# Reading a nanobody interface, substitution by substitution

The target is a DUF4351 domain-containing protein from Microcystis.

Target sequence: MMTLSPELQSSLESKIKQFEEERTMPLISNMELRGRKIGEEIGELRGIERGKEIGVLEKSRDAIKTVLTVRFGQISSEIEEIIGKMTNPTILEELLKLAATANSLAEFRQSLARIQ

Starting nanobody, the binder, numbered sequentially along the chain: QVQLAESGGGLVQAGGSLRLSCAASGRNFGIPIMGWFRQAPGKERDFVAGIAWLSGSTYYADSVKGRFTITRDNYKNTLYLQMDSLKPEDTAVYYCKGEVALPNSPYNEDVWGQGTLVTVSS

Predicted structure:
């Protein structure tokens, strides 16, 4: 885990001190400061996960469409719409496997309906 | 729509263990972030542990680090909390939270379970 830059650490410390002086309150408790740290770390987790989620979903949908197009030709907007509404990467992975193994586009559609 | 259902709560002696489960309904929507929170009588609901699906990252409140383990089975759509070395201060209602991914939205939707009571006796 990386430490804060000297400038950022100094700025954070200054803001904490100003907050305490403006409220005429005692120093921020260790419990309150730890609560803020956990909130920042959870926010970092969300940011990392959101970036991966967007990328994984987009790549999975594109892969499914590419495989179906190569094997069976242009796919319908119906298939694109159904896949676009799915936000579960595990389901999209199952669909990619089906796109690679189905014997026809009709078989893929039937399997797509069953998975839903 | 995703619904969450907790189970596994109960009464246990200090030093004992419990495993909580949280089953999520529906498979069309992903739940990129799931976690456990707890609320003791008269207290605010506090974060306990969180887990991300794609990054695999886990996160723990300091008070439970080393004693609690969060895991997730993405195929079964089930979240777990293994609680070891339980203390009376762990007594609380434990809530499962899921941050459900919605299509065509930049925002995830928070979903909460009904809660399961854990009582740790001295």
């Amino acid at each position: 885990m990386m430490t804060l830059s000297p400038e950022l650490q100094s700025s954070l410390e200054s803001k904490i001190k100003q907050f305490e002086e403006e409220r005429t309150m005692p120093l921020i408790s260790n419990m309150e400061l730890r609560g803020r740290k956990i909130g920042e770390e959870i926010g970092e987790l969300r940011g990392i996960e959101r970036g991966k989620e967007i990328g994984v979903l987009e790549k999975s949908r594109d892969a499914i469409k590419t495989v179906l197009t190569v094997r069976f030709g242009q796919i319908s907007s119906e298939i694109e719409e159904i896949i676009g509404k799915m936000t579960n990467p595990t389901i999209l992975e199952e669909l990619l496997k089906l796109a690679a193994t189905a014997n026809s586009l009709a078989e893929f559609r039937q399997s797509l309906a069953r998975i839903q | 729509q995703v619904q969450l259902a907790e189970s596994g709560g109960g009464l246990v002696q200090a030093g004992g263990s419990l495993r909580l489960s949280c089953a999520a309904s529906g498979r069309n929507f992903g739940i990129p972030i799931m976690g456990w929170f707890r609320q003791a009588p008269g207290k605010e609901r506090d974060f306990v542990a969180g887990i991300a699906w794609l990054s695999g990252s886990t996160y723990y409140a300091d008070s439970v680090k080393g004693r609690f383990t969060i895991t997730r089975d993405n195929y079964k759509n089930t979240l777990y909390l293994q609680m070891d070395s339980l203390k009376p201060e762990d007594t609380a209602v434990y809530y499962c939270k899921g941050e459900v991914a919605l299509p065509n939205s930049p925002y995830n939707e928070d979903v909460w379970g009904q809660g399961t009571l854990v009582t740790v006796s001295s």

All structures and binding outcomes described here are computed predictions, not laboratory measurements.

## The CDR2 loop

What does glycine in place of Ser57 do, given that this binder serine only grazes the target's Leu45?

Prediction: The variant is expected to be a stronger binder, and it becomes the baseline, with Gly57 carried forward. The glycine still only grazes Leu45, so contacts do not explain the gain. Its freer backbone may help the loop settle.

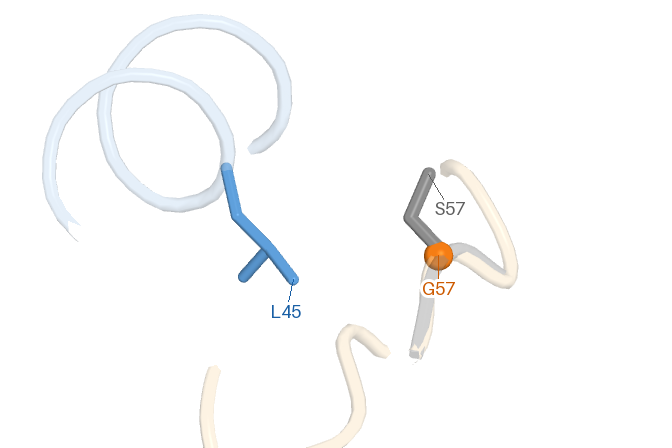
Glycine (orange) in place of the binder's Ser57 (gray), with the target's Leu45 (blue). Here and below, any dashes link polar atoms that lie close in one sampled model; some don't hold up in repeat predictions, and the text doesn't count them.

The binder's Ser55 hydrogen-bonds to the target's Glu49 through both backbone and side chain, and rests against the target's Lys52. What happens with asparagine in place of Ser55?

Prediction: The effect is strongly negative, and no reliable bound arrangement emerges. Asparagine can also donate hydrogen bonds, but its longer side chain probably puts the donor in the wrong spot for Glu49.

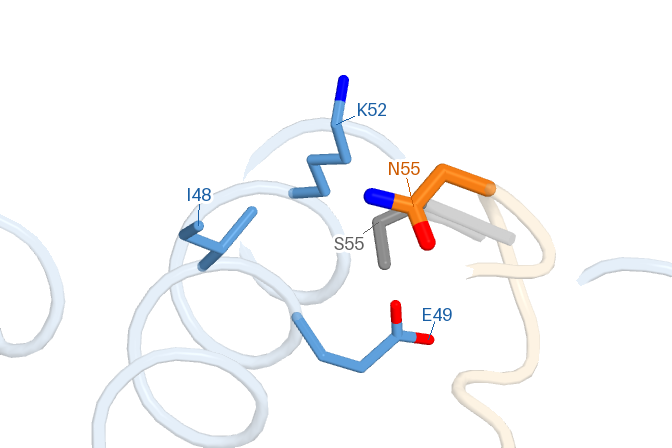
Asparagine in place of Ser55, overlaid on the baseline pose near the target's Ile48, Glu49 and Lys52.

How does glycine in place of Ser55 fare, at this same contact with the target's Glu49 and Lys52?

Prediction: It is far inferior to the baseline by the score, and the binder's placement becomes uncertain. Glycine cannot crowd anything, but it has no hydroxyl, which suggests that the backbone bond to Glu49 is not enough alone.

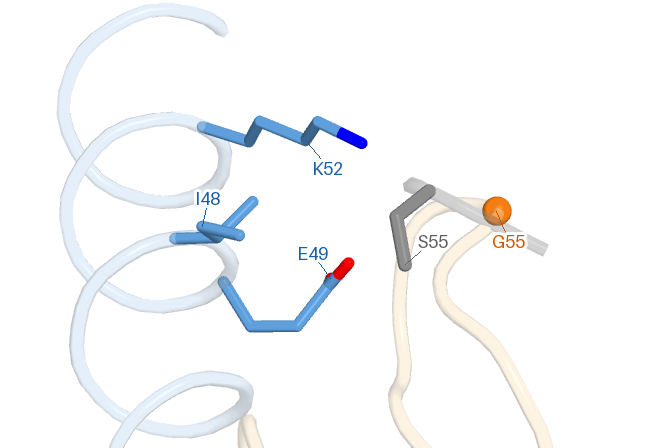
Glycine in place of Ser55, with the target's Ile48, Glu49 and Lys52.

The binder's Leu54 makes a backbone hydrogen bond to the target's Glu49 and lies against Glu49, Lys52, Glu53, Val56 and Pro89. What comes of asparagine in place of Leu54?

Prediction: A much weaker binder is expected, with no dependable docking. Valine, proline and the carbon stems of charged residues offer a largely nonpolar surface, which likely suits leucine better than a polar amide of similar size.

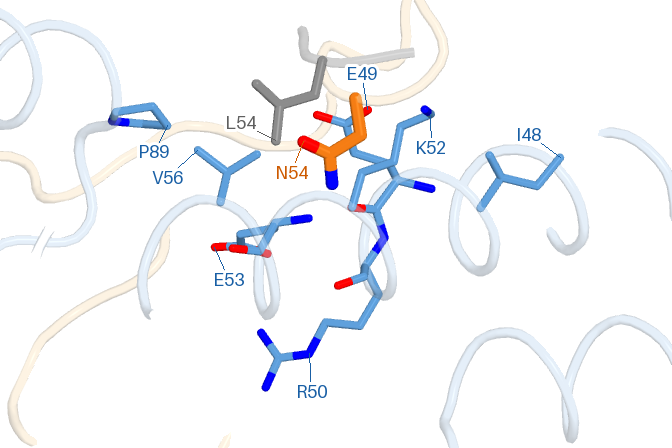
Asparagine in place of Leu54, overlaid on the baseline pose near the target's Glu49, Lys52, Glu53, Val56 and Pro89.

What about valine in place of Ala52, a binder residue that sits against the target's Leu45 and Glu49?

Prediction: The substitution is predicted to be very harmful, leaving the complex poorly defined. Alanine's methyl group may already fill the available space, so a larger side chain could push the loop off the target helix.

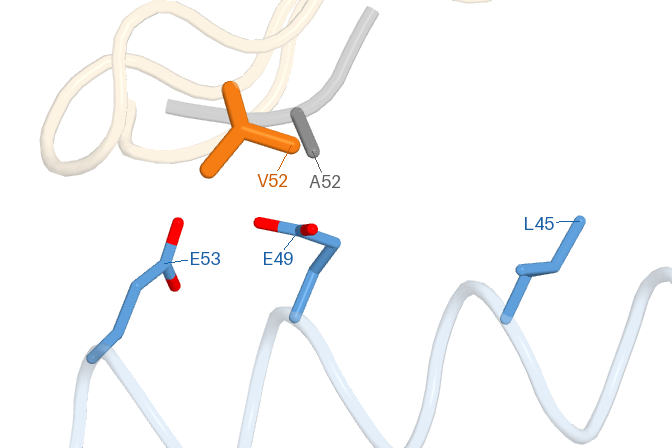
Valine in place of Ala52, with the target's Leu45, Glu49 and Glu53.

## CDR1 and neighboring CDR2

In CDR1, the binder's Pro32 leans on the target's Glu49 and Glu53. What is the effect of valine in place of Pro32?

Prediction: The effect is sharply negative, and the binder finds no convincing position. Valine is similarly small and nonpolar, but it lacks the ring that restrains the backbone. That restraint may shape CDR1 for this helix.

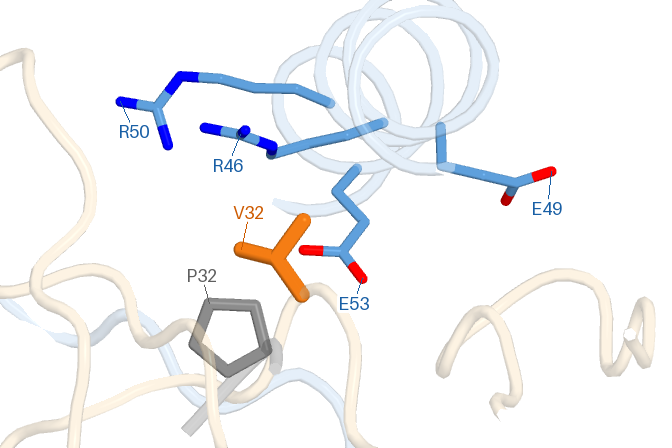
Valine in place of Pro32, with the target's Arg46, Glu49, Arg50 and Glu53.

The backbone of the binder's Asn28 hydrogen-bonds to the backbone of a target loop, at Thr87 and Asn88. How does leucine in place of Asn28 compare?

Prediction: This variant is far inferior by the score and lacks a trustworthy pose. Leucine has the same backbone groups, so the contacts alone do not account for this. Asparagine readily adopts turn conformations that leucine disfavors, and the pairing may depend on one.

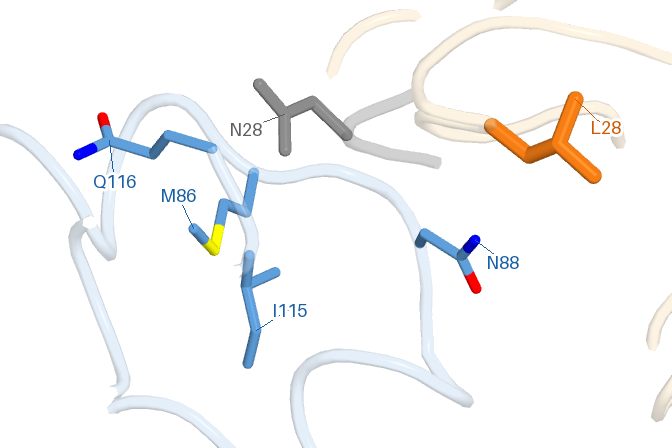
Leucine in place of Asn28, overlaid on the baseline pose near the target's Met86, Asn88, Ile115 and Gln116.

What if the binder takes both leucine in place of Pro32 and glycine in place of Leu54? Both original residues touch the target's Glu49 and Glu53, while Leu54 also reaches Lys52, Val56 and Pro89 and bonds to Glu49 through its backbone.

Prediction: Together they are expected to give a much weaker binder, whose docking is unresolved. Losing either the proline ring or the leucine's nonpolar surface could be responsible, and this variant cannot separate the two.

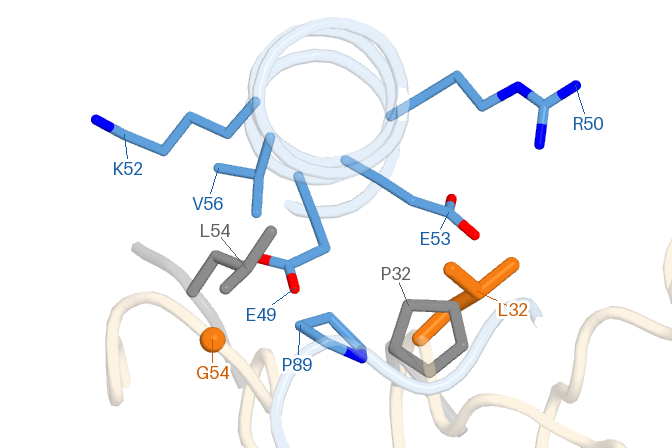
Leucine in place of Pro32 and glycine in place of Leu54, overlaid on the baseline pose near the target's Glu49, Glu53, Val56 and Pro89.

## CDR3 and the adjoining surface

The binder's Ala52 meets the target's Leu45 and Glu49, whereas its CDR3 residue Asn108 only skims the target's Arg50. What follows from leucine in place of Ala52 with tyrosine in place of Asn108?

Prediction: The pair is predicted to be very harmful, and no firm binding mode appears. Crowding at position 52 would fit the earlier valine result, though the tyrosine's share is unknown.

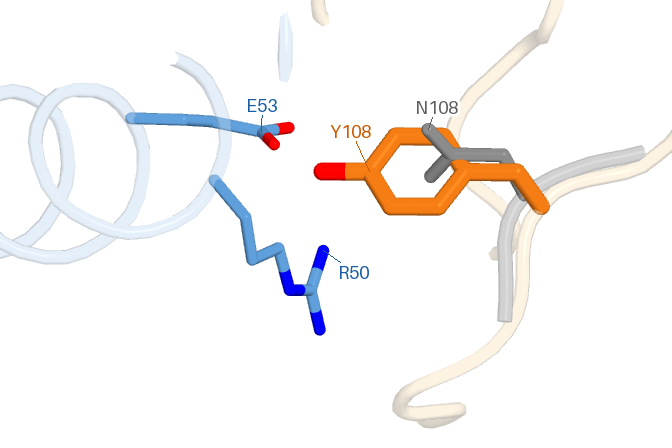
Tyrosine in place of Asn108, overlaid on the baseline pose near the target's Arg50 and Glu53.

The binder's Ala101 touches the target's Thr87 and hydrogen-bonds to it through the backbone. What does valine in place of Ala101 bring?

Prediction: It brings a large negative effect and an uncertain pose. A branched side chain may keep the backbone from coming close enough to bond with Thr87.

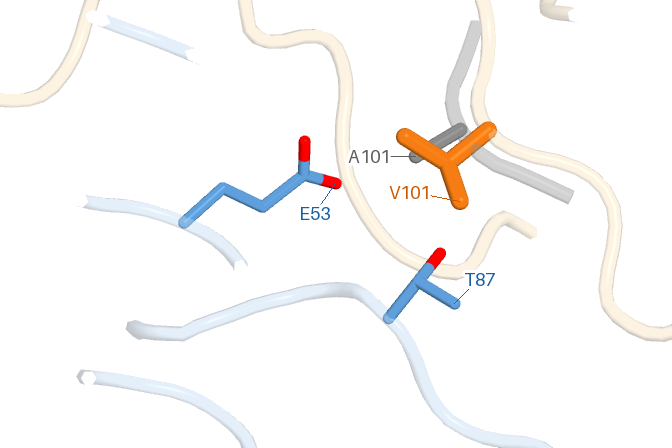
Valine in place of Ala101, overlaid on the baseline pose near the target's Glu53 and Thr87.

How does the design respond to glycine in place of Leu102, a binder residue in only marginal contact with the target's Thr87?

Prediction: By the score it is far inferior, with no credible placement on the target. So slight a contact does not explain the loss. Leucine may support the shape of CDR3, which glycine would loosen.

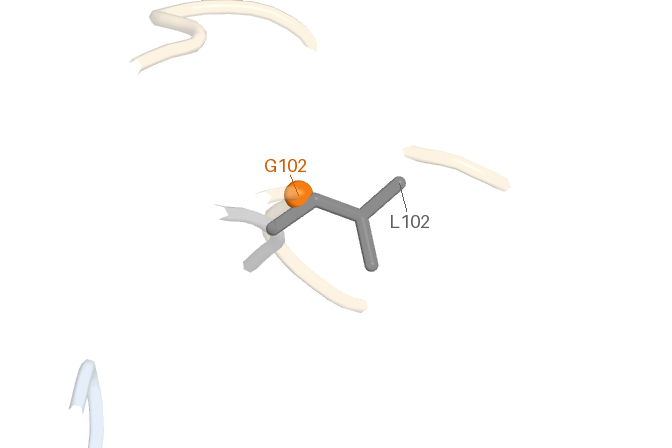
Glycine in place of Leu102, with no target residue close enough to be drawn.

Beside the binder's Leu102, which brushes the target's Thr87, its Pro103 rests on the target's Lys85 and Thr87. What happens with phenylalanine in place of Leu102 and tyrosine in place of Pro103?

Prediction: Binding is expected to be much weaker, and the modelled complex is unreliable. Two aromatic rings add bulk while the proline's restraint disappears. Either substitution might distort the loop.

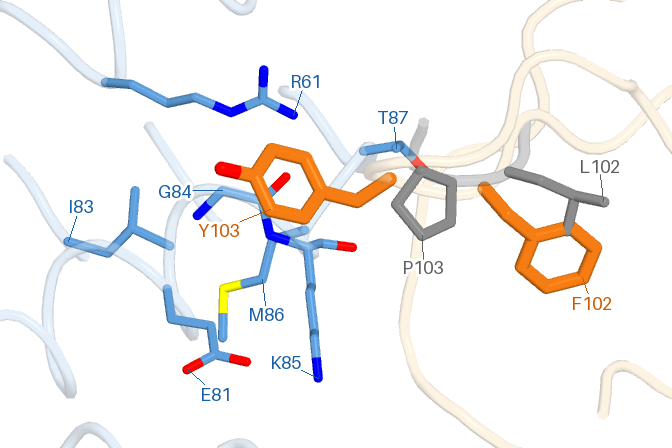
Phenylalanine in place of Leu102 and tyrosine in place of Pro103, overlaid on the baseline pose near the target's Lys85, Met86 and Thr87.

## Loops facing charged target residues

What does leucine in place of Pro32 do by itself, where the binder's proline meets the target's Glu49 and Glu53?

Prediction: It is predicted to be very harmful even with the binder's Leu54 intact, and the pose is again doubtful. Two nonpolar replacements give the same outcome, suggesting that proline's compact, rigid shape is what counts.

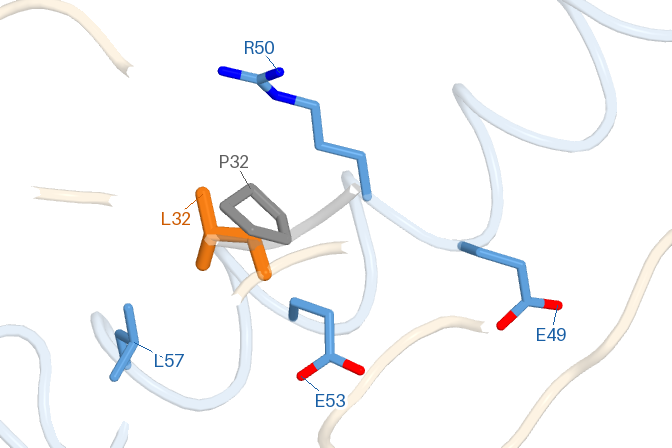
Leucine in place of Pro32, with the target's Glu49, Arg50, Glu53 and Leu57.

The binder's Arg27 forms a salt bridge with the target's Glu94, lies along Ile91 and makes a backbone hydrogen bond to Asn88. How does glutamate in place of Arg27 fare?

Prediction: The effect is heavily negative, with no well-defined complex. Reversing the charge probably turns attraction to Glu94 into repulsion, and the shorter side chain would cover less of Ile91.

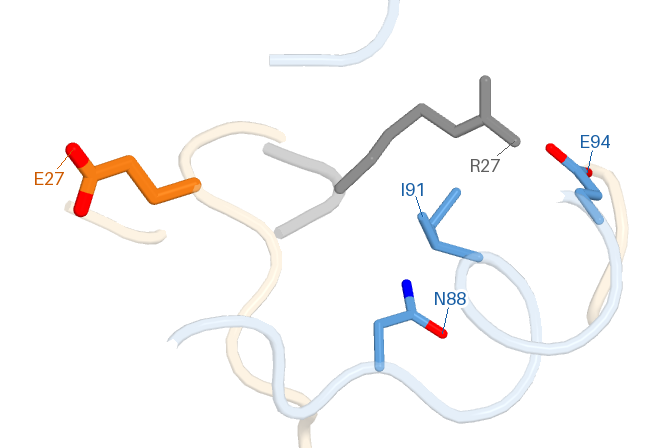
Glutamate in place of Arg27, overlaid on the baseline pose near the target's Asn88, Ile91 and Glu94.

In this baseline, the binder's Leu102 and Pro106 lightly touch the target's Thr87 and Arg50, respectively. What results from arginine in place of Leu102 plus lysine in place of Pro106?

Prediction: A far weaker binder is expected, and its position cannot be pinned down. New positive charge near Arg50 could be repulsive, or CDR3 could lose its shape. Neither substitution can be singled out.

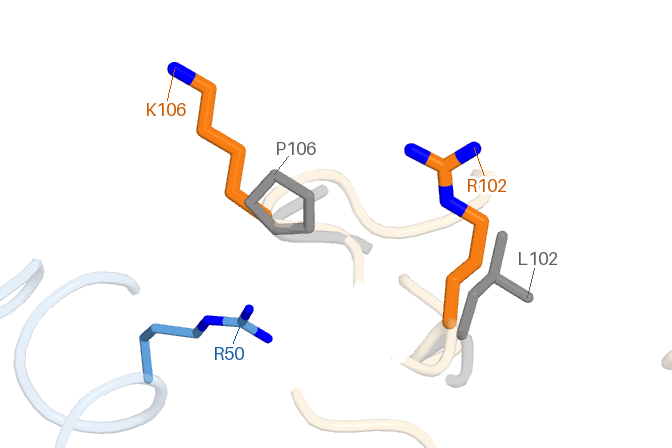
Arginine in place of Leu102 and lysine in place of Pro106, overlaid on the baseline pose near the target's Arg50.

What about arginine in place of Ser55, the binder residue that hydrogen-bonds to the target's Glu49 and touches its Lys52?

Prediction: The variant is far inferior by the score and does not dock convincingly. Arginine complements Glu49 in charge, but is probably too long and would sit near the positive Lys52. Taken with asparagine and glycine, this points to a need for a short hydrogen-bond donor.

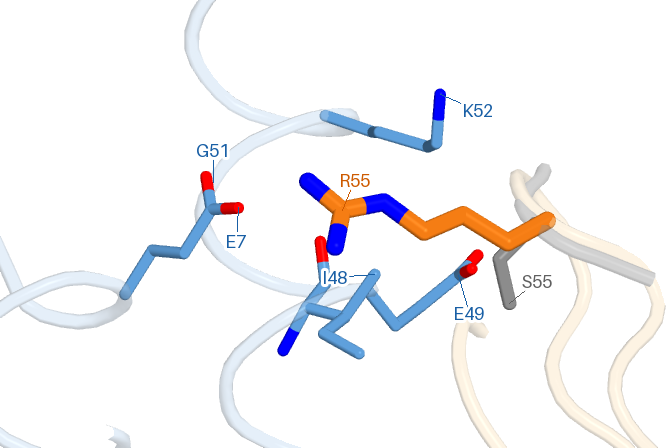
Arginine in place of Ser55, overlaid on the baseline pose near the target's Ile48, Glu49 and Lys52.

## Aromatic positions in CDR2 and CDR1

The binder's Trp53 contacts the target's Asn88 and Pro89 and makes a backbone hydrogen bond to Glu49. The binder's Tyr59 lies against the target's Ile38, Glu41 and Ile42, hydrogen-bonding to Glu41. What happens with glycine in place of Trp53 and leucine in place of Tyr59?

Prediction: The pair is predicted to be very helpful, and both substitutions pass into the new baseline. Gly53 keeps the backbone bond to Glu49 but gives up Asn88 and Pro89. Leu59 still touches Glu41 and Ile42, without the hydrogen bond or the Ile38 contact. Elsewhere, the binder's framework residue Tyr75 gains a contact with the target's Thr90.

Shedding bulk may let the binder seat more comfortably, and leucine suits the nonpolar Ile42. Neither substitution appears alone, so the credit cannot be divided.

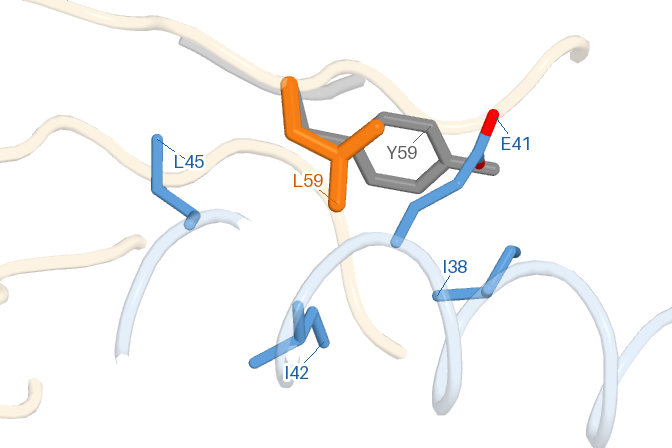
Leucine in place of Tyr59, with the target's Ile38, Glu41, Ile42 and Leu45.

What does isoleucine in place of Phe29 do, where the binder's ring only skirts the target's Lys85, Thr87 and Asn88?

Prediction: The substitution is predicted to be harmless but brings no clear gain, so the baseline keeps Phe29. Isoleucine makes the same faint contacts, suggesting that an aromatic ring is not essential here.

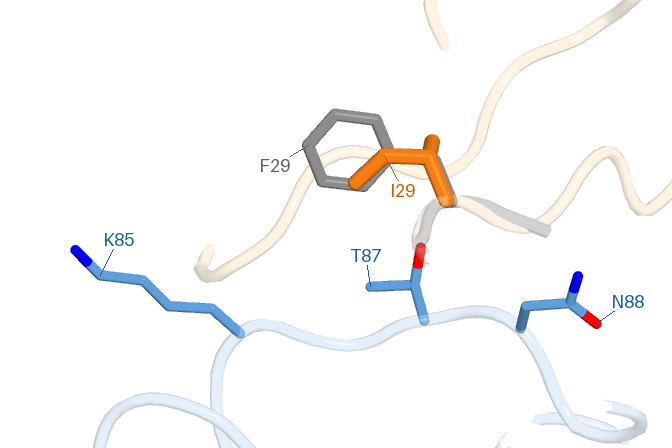
Isoleucine in place of Phe29, with the target's Lys85, Thr87 and Asn88.

## What the target wants from a binder

The best design has glycine in place of Trp53, glycine in place of Ser57 and leucine in place of Tyr59. It is expected to be a much stronger binder than the start, and its interface is predicted with confidence.

Final sequence: QVQLAESGGGLVQAGGSLRLSCAASGRNFGIPIMGWFRQAPGKERDFVAGIAGLSGGTLYADSVKGRFTITRDNYKNTLYLQMDSLKPEDTAVYYCKGEVALPNSPYNEDVWGQGTLVTVSS

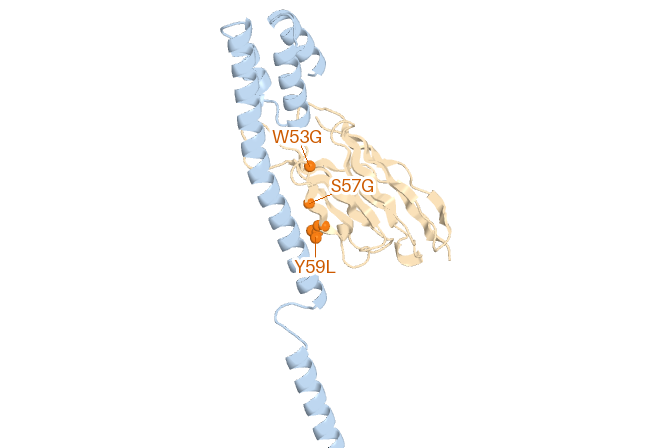
The whole final complex, with the target pale blue, the binder pale orange and the side chains that differ from the start as orange spheres.

The predictions favor a close fit around the target's Glu49, which takes hydrogen bonds from the binder's backbone at positions 53 to 55 and from the Ser55 hydroxyl. Around it they favor a small Ala52, a nonpolar Leu54 and a rigid Pro32. The binder's Ile33 also covers this helix, though no variant tests it.

At the target's loop around Thr87 and Asn88, they favor backbone hydrogen bonds from the binder's Arg27, Asn28, Gly30 and Ala101. Position 27 appears to need a long positive side chain for the target's Glu94, position 28 a turn-friendly residue and position 101 a small one. Leu102 is worth keeping despite its slight contact. The modelled salt bridges from the binder's Asp62 and Glu99 to the target's Arg34 and Arg46, respectively, remain untested.

The predicted gains come from smaller CDR2 side chains: glycine at 57, and glycine at 53 together with leucine at 59. The predictions argue against adding bulk at binder positions 52 and 101, replacing Pro32 or Ser55, making position 54 polar, loosening CDR3 with glycine at 102, and placing a negative charge opposite the target's Glu94.